# Fitting an antibody to TusB, one mutant at a time

An arginine sits on a loop of TusB, right beside a glutamate of opposite charge. That loop and the nearby helices formed the site for an antibody Fv designed against this sulfurtransferase complex subunit from Methylococcales. Every structure and binding outcome here was computed, not measured.

Target: MLHIVSKVPLTTRLFDRLGTNENDSVIITGDAVITVMREGEWANYWAVVVTQMTVNVLSVDLAIRGLVESDLVSGLKLVDYSGFVDLTVVHPVMHSWH

Starting Fv: VH: EVQLVQSGPELKKPGASVKVSCKASGYTFTKYDMNWVRQAPGQGLEWMGWINTNKGKPTYADDFKGRFVFSLDTSVSTAYLQISSLKAEDTAVYYCERADFTDNWGQGTLVTVSS VL: DIQVTQSPSSLSASVGDRVTITCITSTDDGWPLNWYQQKPGKVPKLLISGFFTLQPGVPSRFSGSGSGTDFTLTISSLQPEDVATYYCLQLKGTTQTFGQGTKVEIK

Folding the sequences together gives this model.
Amino acid sequence: MLHIVSKVPLTTRLFDRLGTNENDSVIITGDAVITVMREGEWANYWAVVVTQMTVNVLSVDLAIRGLVESDLVSGLKLVDYSGFVDLTVVHPVMHSWH
Amino acid sequence: EVQLVQSGPELKKPGASVKVSCKASGYTFTKYDMNWVRQAPGQGLEWMGWINTNKGKPTYADDFKGRFVFSLDTSVSTAYLQISSLKAEDTAVYYCERADFTDNWGQGTLVTVSS
Amino acid sequence: DIQVTQSPSSLSASVGDRVTITCITSTDDGWPLNWYQQKPGKVPKLLISGFFTLQPGVPSRFSGSGSGTDFTLTISSLQPEDVATYYCLQLKGTTQTFGQGTKVEIK
């Protein structure tokens, strides 16, 4: 399953539902990219999630918000639009978190 | 291979200062933040806070706002804990830990404060 | 603000016994909570991370469970090498809070 996280604010329900299924992945887009900042209120949550599953972040959404990789939690995978499309091909079942 | 090597044990008198070092190797130092954890003899673990190793910005747990200072020297991939105005209750082992939850701890530094 | 109450403070059990250790958090965040093992004179070792994920090299007799404010570490069949102090760690925002620890001994 591909979890698409695009809106703020997040809730702990998101993290309760991020499963440990070996085929699951996360992609973070839109305003939600601000939640992966190293000093943000969600930093510890994402830091644990990246040890357990692939967490992708859309690079264009970081760039337009002035964020660079050194601002972010470690272990994230930065992807462009082609990487996002590839994720939608690999994961035919998707869940959007709005 | 990720390693965190801490400075050796310290024996200090009350009122002195101490600076514990934690030298990192085997990874890009500025990509991973650093936790500091205290353990008094026979007691539990206490999270003291962390430092952003890229910006040098520390965050302290409430009980460690004051005499405890985190700092860095990124040119030698080293994090520091400085404790000023040492008290007997500062006697403890101080650990550094890479703040990514991949189980990378320093060996600990015993600081003993006695008159 | 954030408090983590770990129980029991110590326990003594026989080899092969099922052992449970409980952490109760003061906030109903439900997640994440890590479990550490510390053997005498050793650095802490991460056993179980936030989604009850067993770390590499940790025996399958260790498991984590829980939800809401109540979390449990279980050792299904206690072994002599499991003599240690166990800590939970609650992660919230930019802060971390250890439980007080549980010392496990063999009778």

Antibody residues carry H: (heavy) or L: (light) and are numbered sequentially along each chain; unprefixed residues belong to the target. Each mutant was built on the baseline, the best design so far, and its edits were carried forward only if it did better.

## Mutant 1

The model suggested that H:Y32V/H:N54Y/L:D29E raised affinity, making this the baseline. H:Tyr54 in CDR-H2 packed against Ser70, and L:Glu29 in CDR-L1 against Thr12, both only grazed by their shorter predecessors. That extra reach may have outweighed CDR-H1's losses: H:Tyr32's packing and H:Lys31's backbone hydrogen bond, both with Ser74.

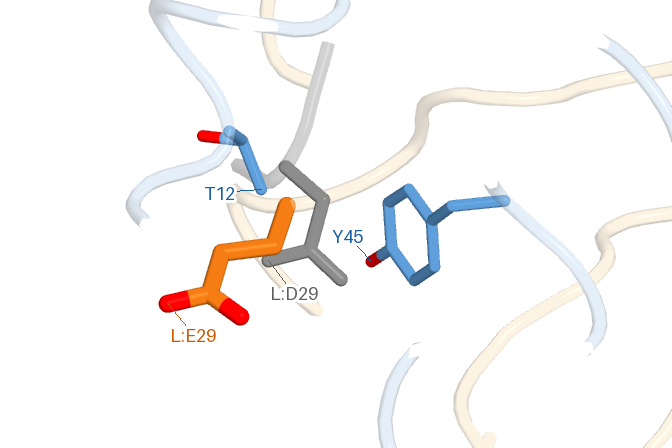
L:D29E near Thr12 and Tyr45, with the old side chain gray, the new one orange and target residues blue. Dashes in these pictures mark polar contacts in a single prediction; a bond that most other predictions lack is treated as absent in the text.

## Mutant 2

According to the structural model, H:D100Y/H:F101A in CDR-H3 decreased binding. H:Tyr100 gained a hydrogen bond to Arg38's backbone and packed on Ala47. But alanine could not replace H:Phe101's cover over Ala47 and Val48, and L:Trp31 left Phe15. The lost hydrophobic contact plausibly outweighed the gains.

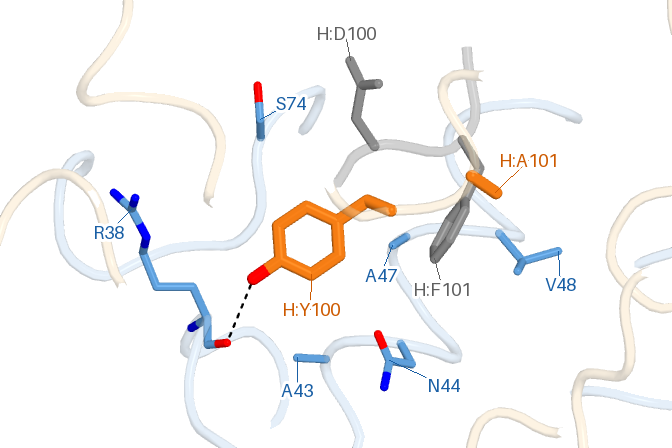
H:D100Y/H:F101A with Arg38, Ala47 and Val48.

## Mutant 3

Modelled with the target, H:W50K/L:T95R seemed a stronger binder and became the baseline. H:Lys50 in CDR-H2 only brushed Arg38, while L:Arg95 in CDR-L3 kept threonine's backbone hydrogen bond to Asn44. The gain may have been indirect: H:Asn52 acquired a hydrogen bond to Arg38, although H:Asp33 now sat near the like-charged Glu39.

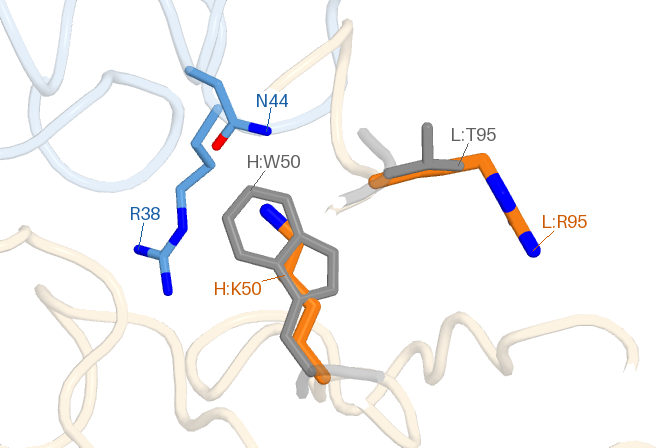
L:T95R and H:W50K with Arg38 and Asn44.

## Mutant 4

With H:D33Q/H:N52D/L:T94Y, predicted affinity sank far below the baseline, and no reliable complex emerged. Previously, H:Asp33 in CDR-H1 had formed a salt bridge with Arg38, H:Asn52 had hydrogen-bonded to Arg38 and Glu39, and L:Thr94 had packed on Glu39. Neutral glutamine cannot form that bridge, but all three edits disturbed contacts with the same loop.

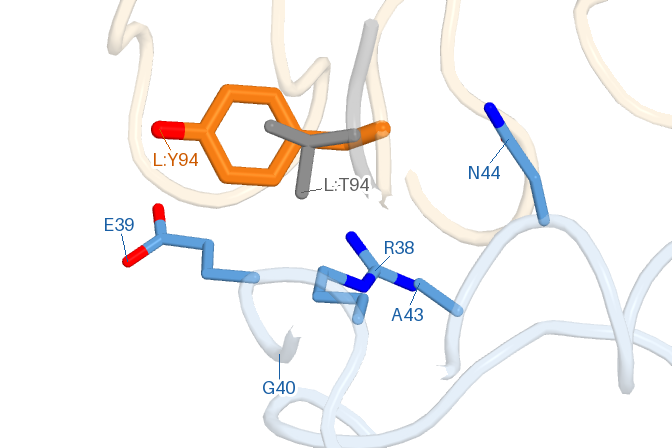
L:T94Y beside Arg38, Glu39 and Gly40.

## Mutant 5

Following H:T53M/L:R95N, the antibody was predicted to bind more weakly. H:Thr53 in CDR-H2 had hydrogen-bonded to Arg38; methionine, lacking a hydroxyl, scarcely reached it. L:Asn95 kept the backbone bond to Asn44, leaving the missing hydroxyl as the more visible explanation.

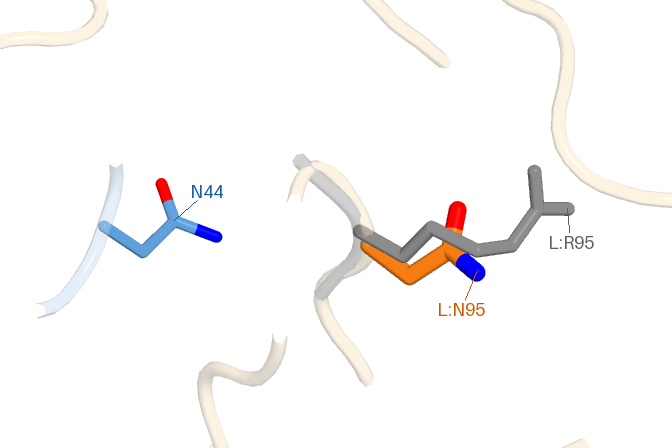
L:R95N beside Asn44.

## Mutant 6

The model suggested that H:D100T/L:R95N lowered affinity. Position H:100 made only glancing contacts before and after. This time, however, L:Asn95 lost its hydrogen bond to Asn44, and L:Gly93 lost its backbone-to-backbone bond there too, suggesting a loosened CDR-L3.

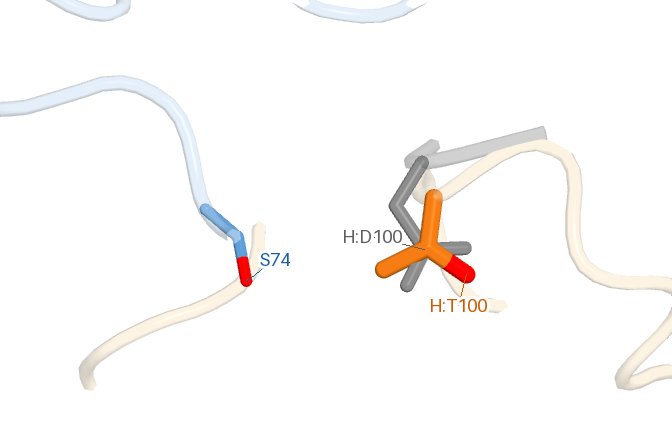
H:D100T near Ser74.

## Mutant 7

In the structural model, H:V32G/H:N52Q/L:T53K sharply decreased binding, leaving the placement uncertain. H:Val32 had made little contact, but H:Asn52 had bonded to Arg38 and Glu39, and L:Thr53 in CDR-L2 to Gln52. Longer side chains may have overshot those partners, though no edit was isolated.

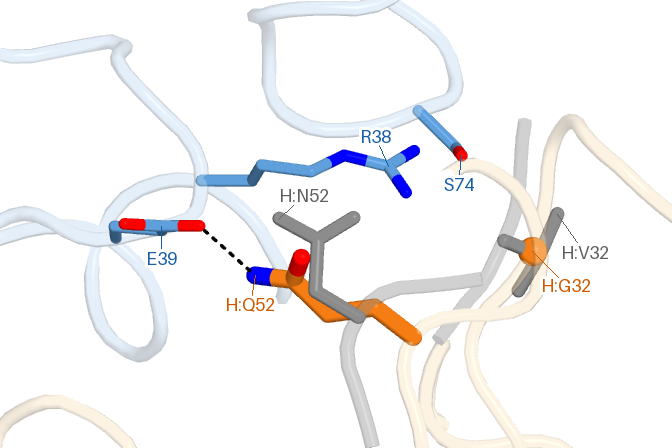
H:N52Q/H:V32G with Arg38, Glu39 and Ser74.

## Mutant 8

H:F101W/L:T94Q appeared a weaker binder in the modelled complex. Tryptophan still covered Ala47 and Val48, and L:Gln94 kept the Glu39 packing while adding hydrogen bonds to the backbones of Arg38 and Gly40. L:Gly93 lost its backbone-to-backbone bond with Asn44, so the larger residues perhaps displaced CDR-L3.

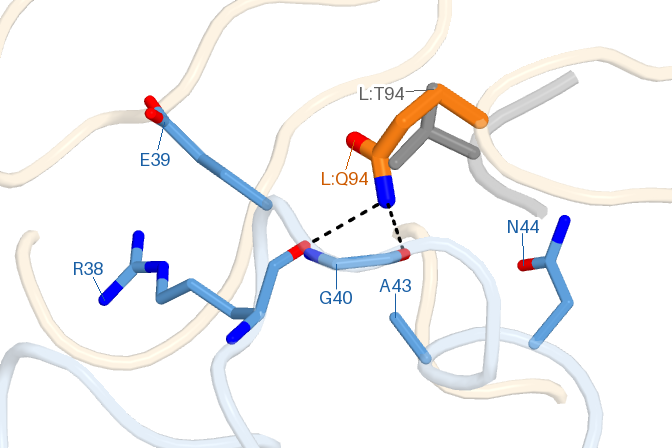
L:T94Q with Arg38, Glu39, Gly40 and Asn44.

## Mutant 9

Computed affinity for H:D33P/L:G50N/L:G93K fell far below the baseline, with no trustworthy arrangement. Proline removed the charge that paired with Arg38. The other edits put side chains where there had been none: at L:Gly50, near Val48 and Gln52, and at L:Gly93, whose backbone had bonded to Glu41 and Asn44. Lost charge and crowding were both plausible causes.

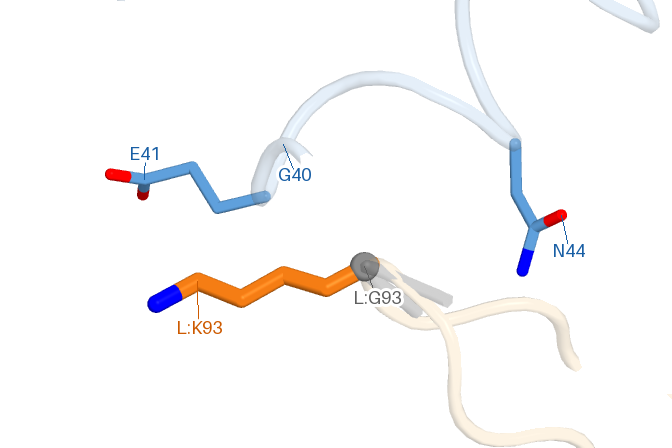
L:G93K laid onto the earlier design's pose, beside Gly40, Glu41 and Asn44.

## Mutant 10

After L:N34Y/L:L91V, the antibody was expected to bind far more weakly. L:Tyr34 in CDR-L1 packed on Val48, which asparagine had merely skimmed, and L:Val91 retained leucine's contact with Asn44. But H:Phe101 lost both Ala47 and Val48, and L:Gly93 lost a backbone bond to Asn44. The tyrosine may have crowded out a more useful ring.

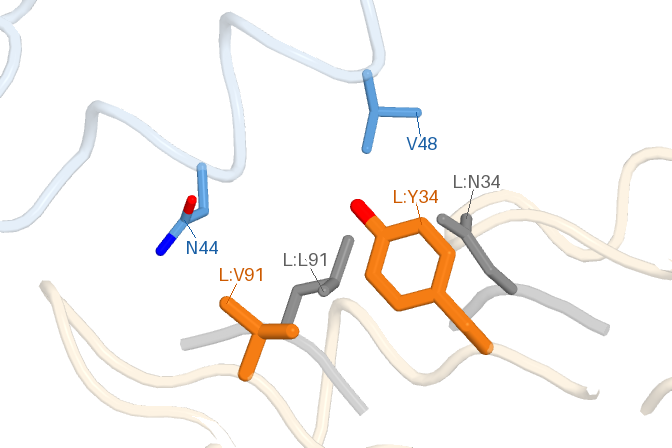
L:L91V/L:N34Y with Asn44 and Val48.

## Mutant 11

The model indicated that H:Y54N/L:W31P left affinity lower. Restoring H:Asn54 gave up the Ser70 packing. In CDR-L1, L:Trp31 had packed on Phe15 and hydrogen-bonded to Asp16 and, through backbone, to Tyr45. Proline, with neither an aromatic surface nor an NH donor, kept only faint contacts. Either loss could have mattered.

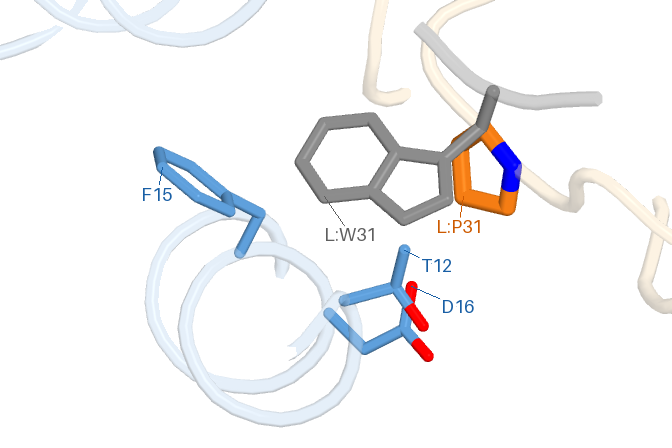
L:W31P with Thr12, Phe15 and Asp16.

## Mutant 12

According to the model, H:M34I/H:N52D/L:R95T left binding about the same, so the baseline stayed. H:Asp52 traded asparagine's hydrogen bonds for a salt bridge with Arg38, but faced Glu39's negative charge, effects that may have cancelled. Elsewhere, a H:Lys55–Asp71 salt bridge appeared while H:Lys31–Glu69 disappeared. Position H:34 stayed off the interface, and L:Thr95 kept the Asn44 backbone bond.

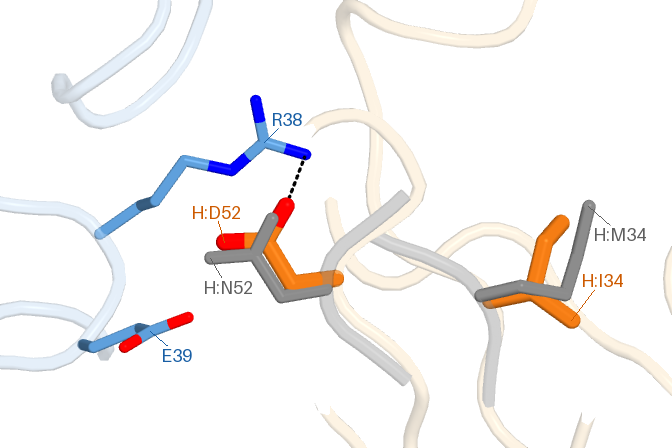
H:N52D/H:M34I with Arg38 and Glu39.

## Mutant 13

Modelled in complex, L:P32G/L:G93A seemed no different as a binder and was set aside. Glycine gave up L:Pro32's packing on Tyr45 and Val48. L:Ala93 swapped a backbone bond to Glu41 for packing there and preserved the bonds to Asn44, so a methyl group apparently fitted.

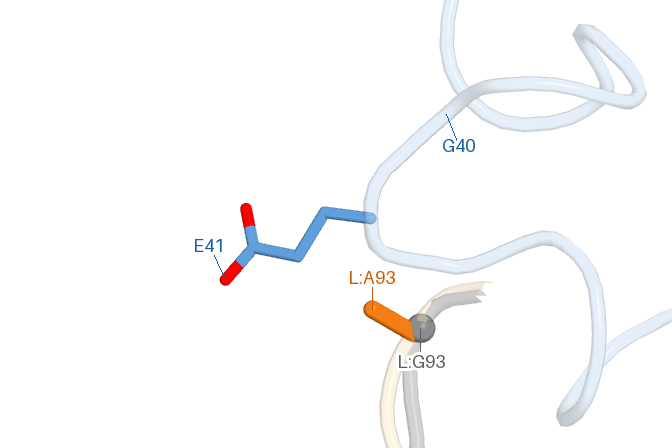
L:G93A beside Gly40 and Glu41.

## Mutant 14

The predicted affinity of H:D33S/L:K92I dropped far below the baseline, and the model found no dependable binding position. L:Lys92 in CDR-L3 had hardly met Asn44, whereas H:Asp33 had paired with Arg38. Short, uncharged serine was therefore the likelier cause, consistent with both earlier replacements there.

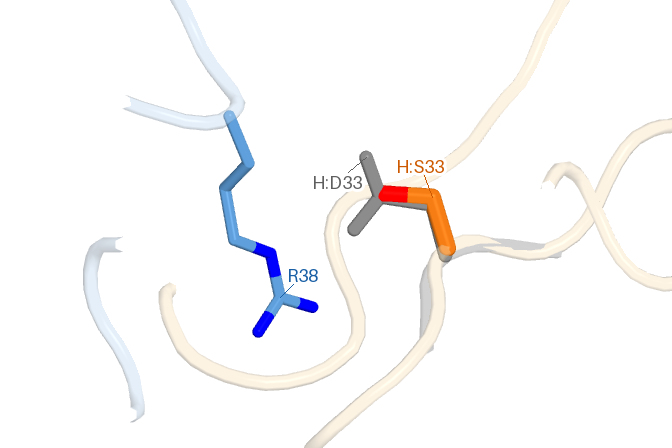
H:D33S laid onto the earlier design's pose, beside Arg38.

## Mutant 15

Following H:F101V/L:G50H, predicted binding was far weaker, without a credible complex. Valine offers much less surface than the ring that had covered Ala47 and Val48, while histidine added bulk to CDR-L2 near Val48 and Gln52. Either could have spoiled the fit against this helix.

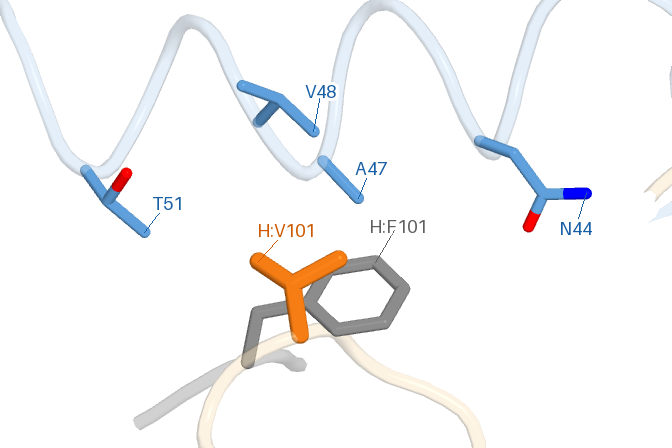
H:F101V with Asn44, Ala47, Val48 and Thr51.

## Mutant 16

The model suggested that L:L91F/L:T94G reduced affinity. L:Phe91 added Val48 to its Asn44 packing, but glycine gave up L:Thr94's contact with Glu39. H:Lys50 gained a bond to Arg38's backbone and H:Phe101 reached Asn44. These gains apparently did not repay the hydrogen bonds lost from H:Asn52 to Arg38 and from L:Gly93 and L:Arg95 to Asn44.

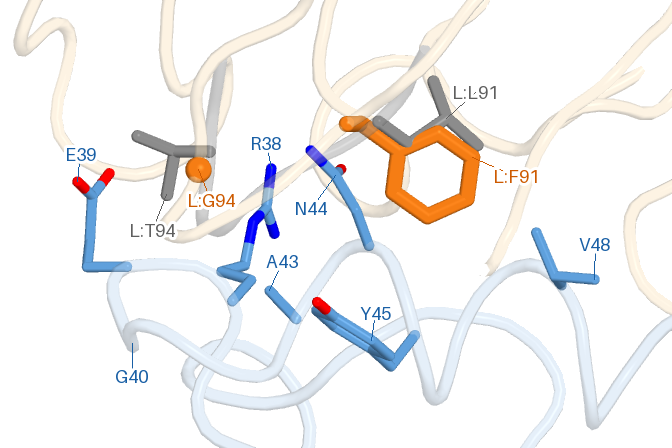
L:L91F/L:T94G with Arg38, Glu39, Asn44 and Val48.

## Mutant 17

According to the structural model, H:K57H/L:G30T increased binding, and both edits were kept. H:Lys57 in CDR-H2 had only grazed Glu39 in the baseline; histidine's compact, polar ring both packed against it and formed a hydrogen bond. H:Asp33 also ceased to crowd Glu39. L:Thr30 added just a light touch on Tyr45, making histidine the likelier contributor.

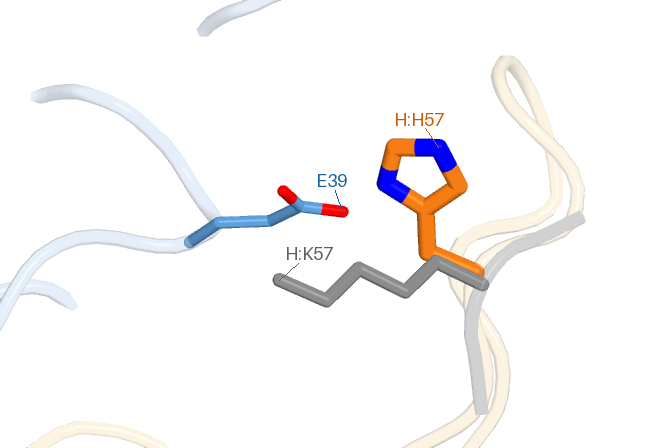
H:K57H beside Glu39.

## What this target wants

Mutant 17 was the best design, with a confidently modelled interface and far better predicted binding than the start. It carried H:Y32V/H:W50K/H:N54Y/H:K57H and L:D29E/L:G30T/L:T95R.

Final Fv: VH: EVQLVQSGPELKKPGASVKVSCKASGYTFTKVDMNWVRQAPGQGLEWMGKINTYKGHPTYADDFKGRFVFSLDTSVSTAYLQISSLKAEDTAVYYCERADFTDNWGQGTLVTVSS VL: DIQVTQSPSSLSASVGDRVTITCITSTDETWPLNWYQQKPGKVPKLLISGFFTLQPGVPSRFSGSGSGTDFTLTISSLQPEDVATYYCLQLKGTRQTFGQGTKVEIK

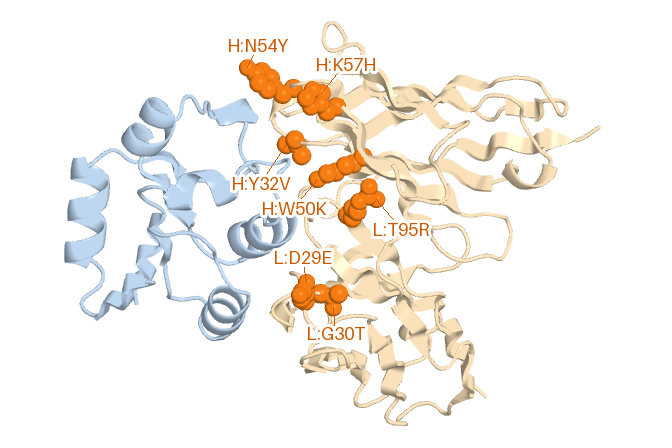
The whole final complex, with the target pale blue, the antibody pale orange and side chains that differ from the start as orange spheres.

Because edits always came in groups, preferences at single positions are inferences. Around Arg38 and Glu39, the predictions favored a negative charge at H:33, short hydrogen-bonding side chains at H:52 and H:53, histidine at H:57 and threonine at L:94.

On the helices they favored aromatic surfaces: H:Phe101 over Ala47 and Val48, L:Trp31 against Phe15 and Tyr45, and H:Tyr54 on Ser70. The never-edited L:Phe51 spanned Phe15, Leu18, Val48 and Val49. Asn44 was held by CDR-L3 backbone bonds and L:Leu91, with glycine or alanine suiting L:93.

The predictions argued against neutralizing H:Asp33, shrinking H:Phe101 or L:Trp31, and adding bulk at L:34 or L:50. Above all, they disfavored new contacts that came at the expense of the hold on Arg38, Asn44 and Val48.